Designing a minibinder against a bacterial tyrosine phosphatase domain

The binder covers a patch where a loop rich in aromatic and other nonpolar side chains runs beside a helix bearing tryptophan and tyrosine, with arginines and lysines around the rim. The patch belongs to a bacterial tyrosine-protein phosphatase domain-containing protein, and the binder is a helical chain of 82 residues. All structures and binding effects here are computed, and none has been measured.

Target sequence: MIDISKITEYLYVGSRVGKEHADELLVLNFNLIISMIGQMPPDEIYTLPPFNVLWIRTYDTLFTPITVKKLLVGVAAAAPVIQNKGKVLVFCMEGKRRSVAMAAAILISMGHTSKEAIDLLTTARKVADPRRWYIRRQIIAFEKYWGRNKSNE

Starting binder: MTRLEQLAARVPDANDAEMEEILRQIVGEIKRNPDALSGDESLDPQEAAFKRMTREQKREFLRVVMAGFGDNDDEAIDEYLD

In silico complex, binder last:
């Protein structure tokens, strides 16, 4: 049984999806799947059509903070999908921190504040843990970057 | 206490030669452990080690560790430490 939570019409967050979940993922029609698990590549099936996977290598320690550059990679990939009314799945190993941070960045790119993004994620996914200081500060760092650069549109 | 925690606990008091070896082992340990850190207990020793470092020690520690994962971004490190 796949462990994912619907955050918005365009965004889902969950724990690791493997080849055993492929049938469920096909039914859900994700246009982009983002893996945040730095230690292992996504299963090969997700590198093949009809799937579209992006591997963003992150590690869940205080010594390896998720950089704004890595969050931007995910946001840049998600933006055209969402603009075309598609759906994005973001996962990490437990679906608690790394994938939640990435999802927060996507929500901020869509107009939410960091506070709103965190509230949406923790309401929709009970195990989500974005308020950990080393996670939360990187979500806020992304929000600050995004606010500075959004004015150039 | 996990191996990552044991290694991290040695960092504040390590000399230069010890530091290079400890940091190499920290990078290797993180690469080998694909499971998310479960529970708050695994973070407390990492945080305790971090708190014992000066800002200069934290900056150099992060630079070396993050470079081990291909992340070479001094601005990101400075922002994280602020």
């Amino acid at each position: 049984m796949i462990d994912i939570s619907k955050i918005t019409e365009y965004l889902y967050v969950g724990s690791r999806v493997g080849k055993e979940h492929a049938d469920e993922l096909l039914v859900l029609n994700f246009n982009l799947i983002i893996s945040m698990i730095g230690q292992m590549p996504p299963d090969e099936i997700y590198t093949l059509p009809p799937f579209n996977v992006l591997w963003i290598r992150t590690y869940d320690t205080l010594f390896t903070p998720i950089t704004v550059k890595k969050l931007l990679v995910g946001v840049a990939a998600a933006a055209p999908v969402i603009q075309n009314k598609g759906k994005v799945l973001v996962f990490c190993m437990e679906g608690k921190r790394r994938s939640v941070a990435m999802a927060a960045a996507i929500l901020i790119s869509m107009g939410h504040t960091s506070k709103e993004a965190i509230d949406l994620l923790t309401t929709a996914r009970k195990v989500a843990d974005p308020r950990r200081w080393y996670i939360r500060r990187q979500i806020i760092a992304f929000e600050k970057y995004w606010g500075r650069n959004k004015s150039n549109e | 206490m996990t191996r990552l925690e044991q290694l991290a606990a040695r960092v504040p008091d390590a000399n230069d030669a010890e530091m290079e070896e400890i940091l190499r082992q920290i990078v290797g340990e993180i690469k080998r452990n694909p499971d998310a850190l479960s529970g708050d207990e695994s973070l407390d020793p990492q945080e305790a080690a971090f708190k014992r470092m000066t800002r200069e020690q934290k900056r150099e520690f992060l630079r070396v560790v993050m470079a081990g994962f291909g992340d070479n971004d001094d601005e990101a490190i400075d922002e994280y430490l602020d």

Each variant is made from the current lead, the best design so far, and compared with it. Residues belong to the binder unless identified as the target's.

Is L4F/G39S/N72D expected to keep, gain or lose binding? It is likely to gain, and becomes the current lead. Leu4, in the first helix, only grazes target Thr61, whereas Phe4 rests against target Phe63. The binder shifts, bringing Met53 onto that same ring as Ala8 leaves it. Positions 39 and 72 make no lasting contact before or after. Better enclosure of target Phe63 is a plausible cause, though the substitutions are not tested separately.

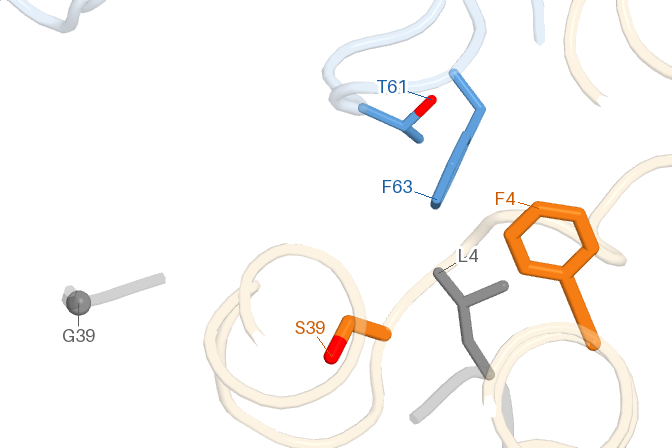
L4F and G39S near target Thr61 and Phe63, with old side chains gray, new ones orange and target residues blue. Throughout, dashed lines are the polar contacts of just the one model drawn; some don't hold up in repeat predictions, and the text doesn't count them.

What is the call on L43M/A76I: keep, cut or indifferent? Cut; predicted binding worsens sharply. Leu43, in the fourth helix, lies against target Leu62 and Tyr134, while methionine reaches only the tyrosine. Ile76 touches target Thr67 as alanine did. Either the flexible methionine or the bulkier isoleucine may fit less well.

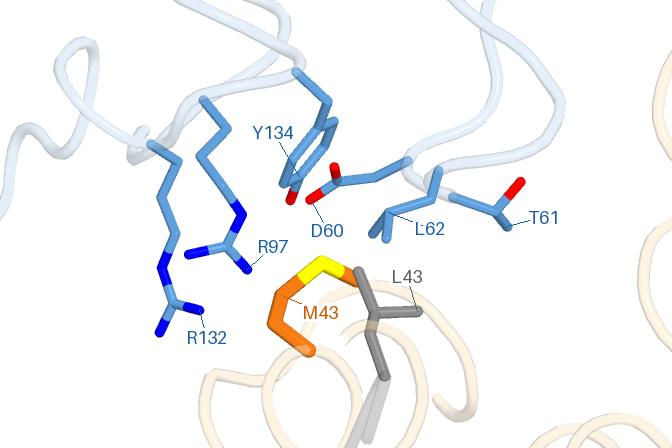
L43M among target Leu62, Arg97, Arg132 and Tyr134.

Should I prioritize L43T/F69W/Y80Q? No; predicted binding falls steeply. Tyr80, in the last helix, hydrogen-bonds to the backbone of target Leu62 and nestles among target Pro65, Trp133, Tyr134 and Arg137. Glutamine retains only a backbone bond to that arginine. Thr43 loses target Tyr134, and the binder shifts. Trp69 adds a bond to the backbone of target Phe63, apparently too little to compensate.

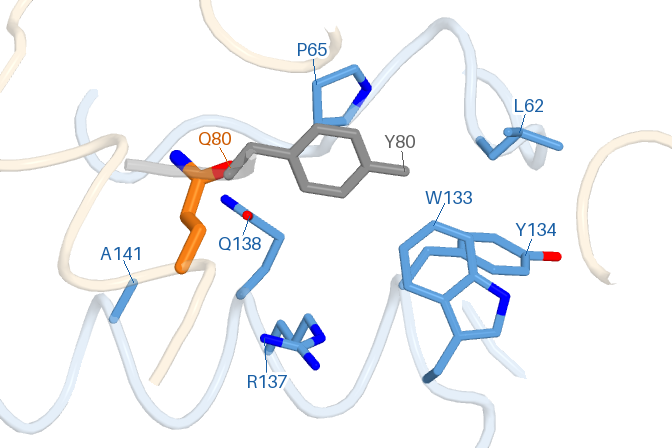
Y80Q among target Leu62, Pro65, Trp133, Tyr134 and Arg137.

Does F4E/P34E tend to improve or spoil binding? It is predicted to spoil it badly. Glu34 reaches target Gln39 and Met93, where proline only brushed target Tyr59. But Glu4 hardly meets target Phe63, and Met53 loses it too. A carboxylate is probably a poor replacement for a ring beside this nonpolar group.

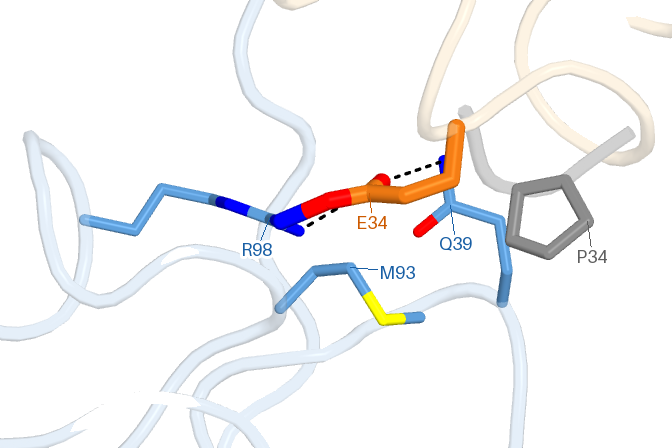
P34E near target Gln39 and Met93, with the old binder laid onto the new pose.

Is D35E/A76R a stronger binder? No, it is predicted to be much weaker. In the third helix, Glu35 turns a simple contact with target Gln39 into a hydrogen bond and reaches target Met93. Arg76 trades target Thr67 for target Val68. A long, positive side chain may sit badly near the target's Lys69 and Lys70.

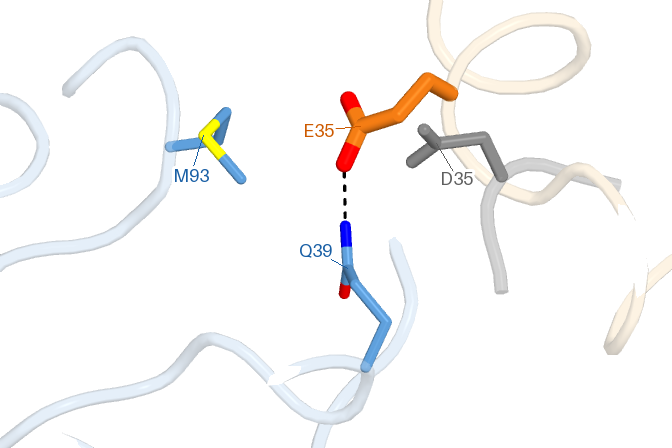
D35E near target Gln39 and Met93, with the old binder laid onto the new pose.

Is P34F/L43M/E47F a help, a hindrance or neither? A hindrance, by prediction. Phe34 gains contact with target Gln39, Tyr59 and Thr61. However, Phe47 leans on target Trp133 without glutamate's hydrogen bond, Phe50 loses that tryptophan, and Met43 again misses target Leu62. The added aromatic surface does not seem to repay these losses.

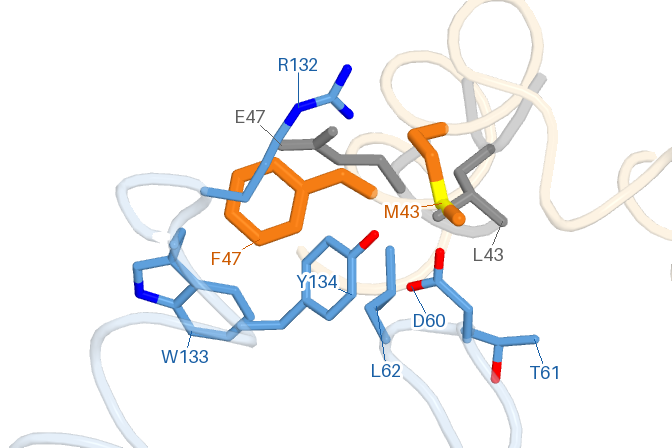
L43M and E47F near target Leu62, Trp133 and Tyr134.

Would M19V/K31R keep, gain or lose binding? It is likely to lose some. Both positions lie in the second helix, and neither engages the target steadily before or after, so the contacts do not explain the result.

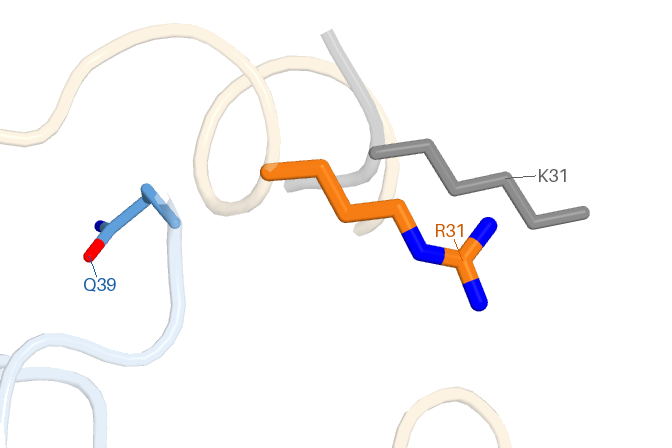
K31R near target Gln39, with the old binder laid onto the new pose.

Keep, cut or indifferent on L43I/F69A/Y80L? Cut; predicted binding is far worse, and the binder cannot be placed reliably. Alanine removes the ring that lay against target Tyr59 and Thr64, leucine lacks Tyr80's hydroxyl, and isoleucine reshapes position 43. Disturbing these supports together probably costs too much.

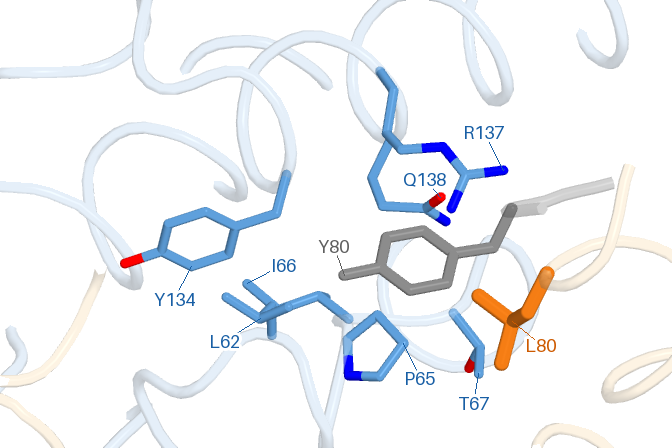
Y80L near target Leu62, Pro65, Tyr134 and Arg137.

Does D35K/L62E/M66S deserve priority? No; expected binding drops heavily, and the binder's position is uncertain. In the lead's fifth helix, Leu62 covers target Phe63 and Met66 covers target Pro65. Charged or small polar replacements presumably suit those greasy surfaces poorly. Lys35 also reverses a charge beside target Gln39.

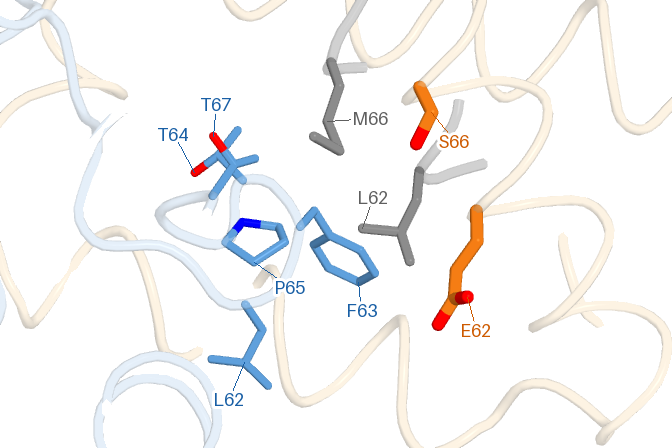
L62E and M66S near target Phe63 and Pro65, with the variant laid onto the earlier design's pose.

Will P45R/D82N improve or spoil binding? It is predicted to improve it, and becomes the current lead. At the chain's end, Asp82 only skims target Arg137, whereas Asn82 bonds to it through its backbone. Position 45 stays clear of the target, though replacing proline may steady the fourth helix. Elsewhere, Asp35 gains a hydrogen bond to target Gln39, while Leu43 and Phe50 lose target Leu62. Either substitution could be responsible.

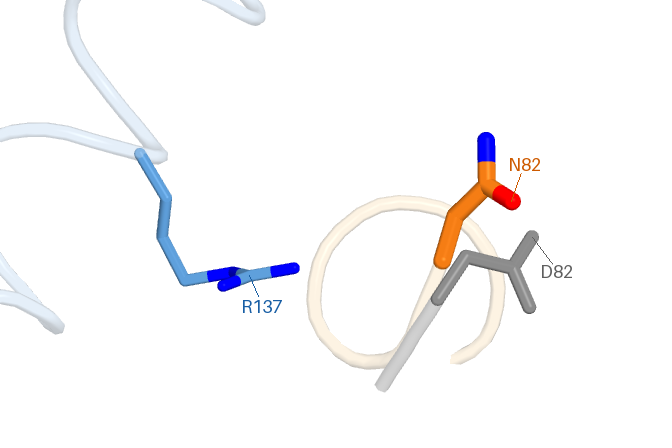
D82N beside target Arg137.

Does Q46L/K58R/Y80L bind more strongly? No, the prediction is far weaker binding. Gln46 and Tyr80 both hydrogen-bond to the backbone of target Leu62, which leucine side chains cannot do. The leucines retain some nonpolar contact, and position 58 makes none either way. This suggests that the target loop needs polar partners as well as cover.

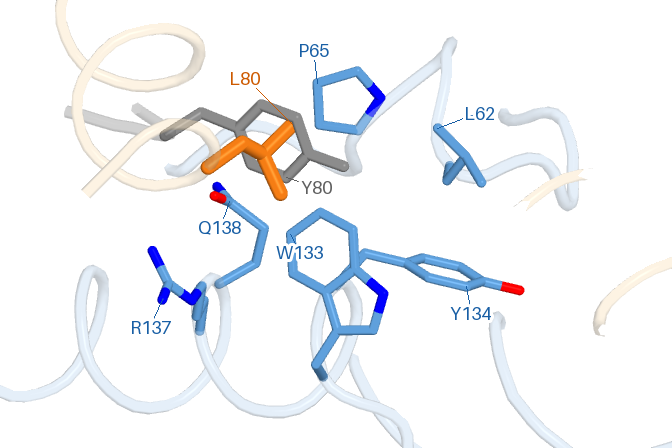
Y80L among target Leu62, Pro65, Trp133 and Tyr134.

What is the verdict on A36R/E41A? A predicted help, making it the current lead. Neither position holds a steady target contact before or after. Phe50 regains target Leu62, while Leu62 and Asp73 lose target Pro65 and Lys69, respectively. These contacts offer no clear explanation.

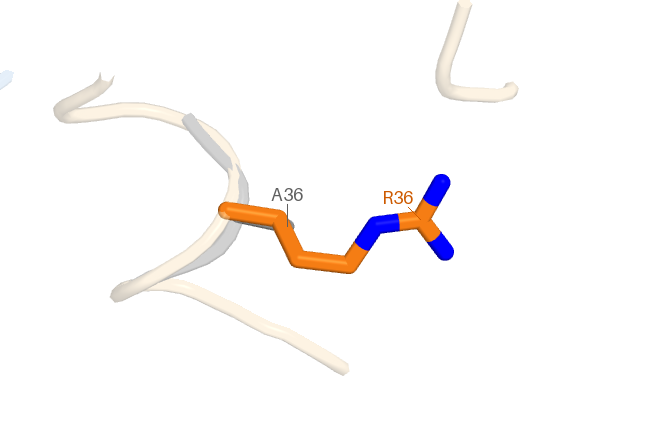
A36R, with no target residue close enough to be drawn.

Is D35Y/E79K/Y80W expected to keep, gain or lose binding? It is likely to lose a great deal. Trp80 preserves tyrosine's other contacts but not its bond to the backbone of target Leu62. Tyr35 gives up the bond to target Gln39 for contact with target Met93, and Lys79 leaves target Ala141. Aromatic bulk seems a poor exchange for well-placed hydrogen bonds.

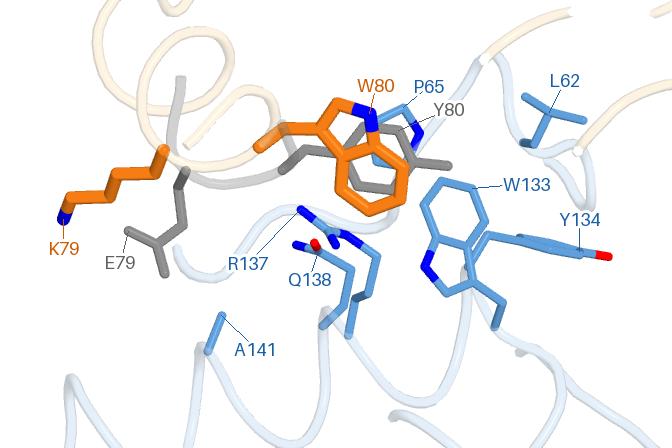
Y80W and E79K near target Leu62, Trp133, Tyr134, Arg137 and Ala141.

What is the call on F50I/F61L? Cut; modelled binding worsens. Phe50 spans target Leu62, Phe63 and Trp133, but isoleucine reaches only the phenylalanine. Leu61 still meets target Phe63, while Met53 slips off it. The smaller side chains probably fill the space less completely.

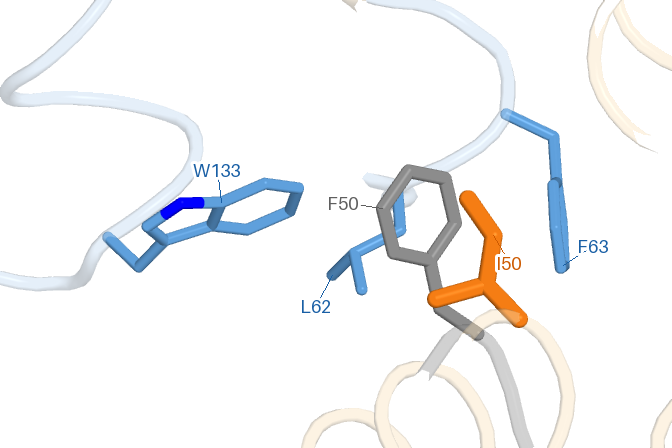
F50I beside target Leu62, Phe63 and Trp133.

Should I prioritize D35M/L43V/E47Q? No; predicted binding falls a long way. Met35 loses the hydrogen bond to target Gln39. Leu43 now lies against target Arg97, Arg132 and Tyr134, and the shorter valine misses the first of these. Gln47 keeps glutamate's contact with target Leu62, so the other substitutions are the likelier causes.

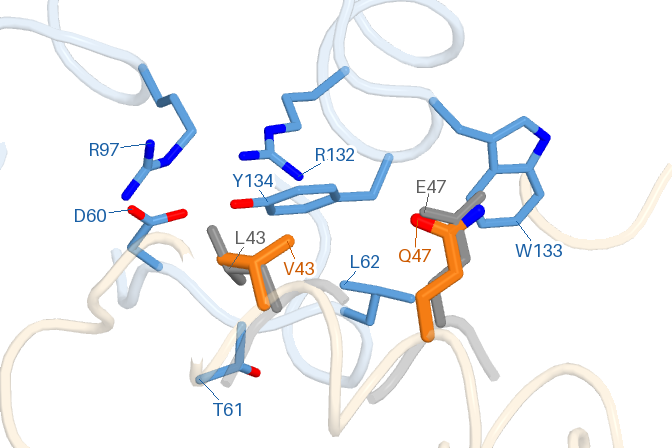
L43V and E47Q near target Leu62, Arg97, Arg132 and Tyr134.

Does L43I/Y80L tend to improve or spoil binding? It is expected to spoil it severely. Isoleucine, like valine, misses target Arg97. Leu80 loses the bond to target Leu62 and contact with target Trp133 and Gln138. Staying hydrophobic appears insufficient without the original shapes and the hydroxyl.

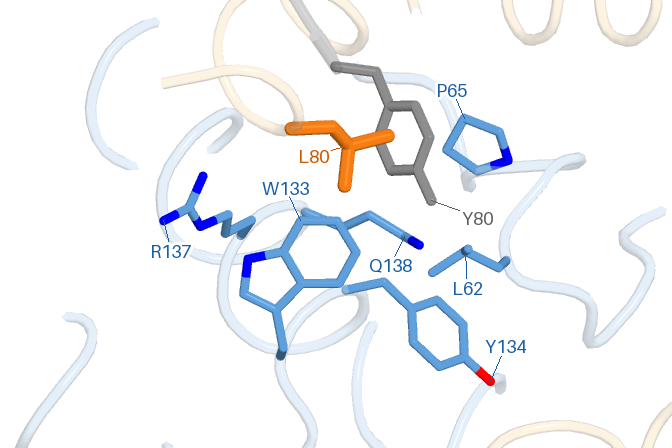
Y80L near target Leu62, Pro65, Trp133, Tyr134 and Gln138.

Is L37N/Q46V a stronger binder? No, it is computed to be much weaker. Asn37 abandons leucine's contact with target Thr61. Val46 still touches target Leu62 and Phe63 but cannot bond to the backbone there. Asp35 and Ser38 lose hydrogen bonds too, suggesting that this edge of the interface loosens.

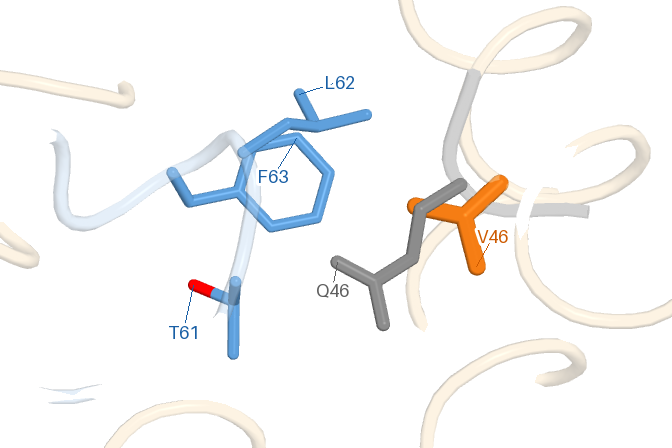
Q46V beside target Thr61, Leu62 and Phe63.

The best design overall carries L4F/A36R/G39S/E41A/P45R/N72D/D82N. Its predicted binding is far better than the starting binder's, and its interface is modelled with confidence.

Final binder: MTRFEQLAARVPDANDAEMEEILRQIVGEIKRNPDRLSSDASLDRQEAAFKRMTREQKREFLRVVMAGFGDDDDEAIDEYLN

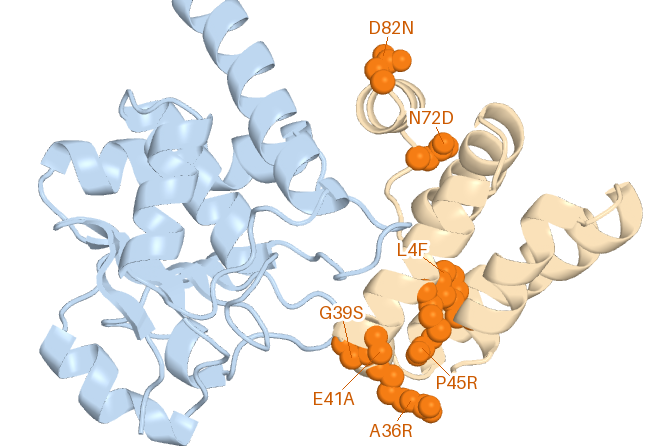
The final complex, with the target pale blue, the binder pale orange and side chains that differ from the start as orange spheres.

What does this target want from a binder? The predictions favor a nonpolar shell around target Phe63, supplied by Phe4, Phe50, Met53, Phe61, Leu62 and Val65, with Met66 and Phe69 covering the neighboring loop. They also favor hydrogen bonds to the backbone of target Leu62 from Gln46 and Tyr80, whose ring fits among target Pro65, Trp133 and Tyr134. Leucine is preferred at 43, against target Arg97, Arg132 and Tyr134, and at 37, against target Thr61. At the rim, Asp35 bonds to target Gln39, Asn82 bonds to target Arg137, and Asp40, Asp44 and Asp71 pair with positive target side chains.

The predictions argue against putting charge beside target Phe63, shrinking the aromatic side chains, enlarging Ala76, or replacing Leu43, Gln46 or Tyr80, even with something similar. Since every variant combines substitutions, these preferences are inferred from patterns across variants, and no single substitution's effect is established.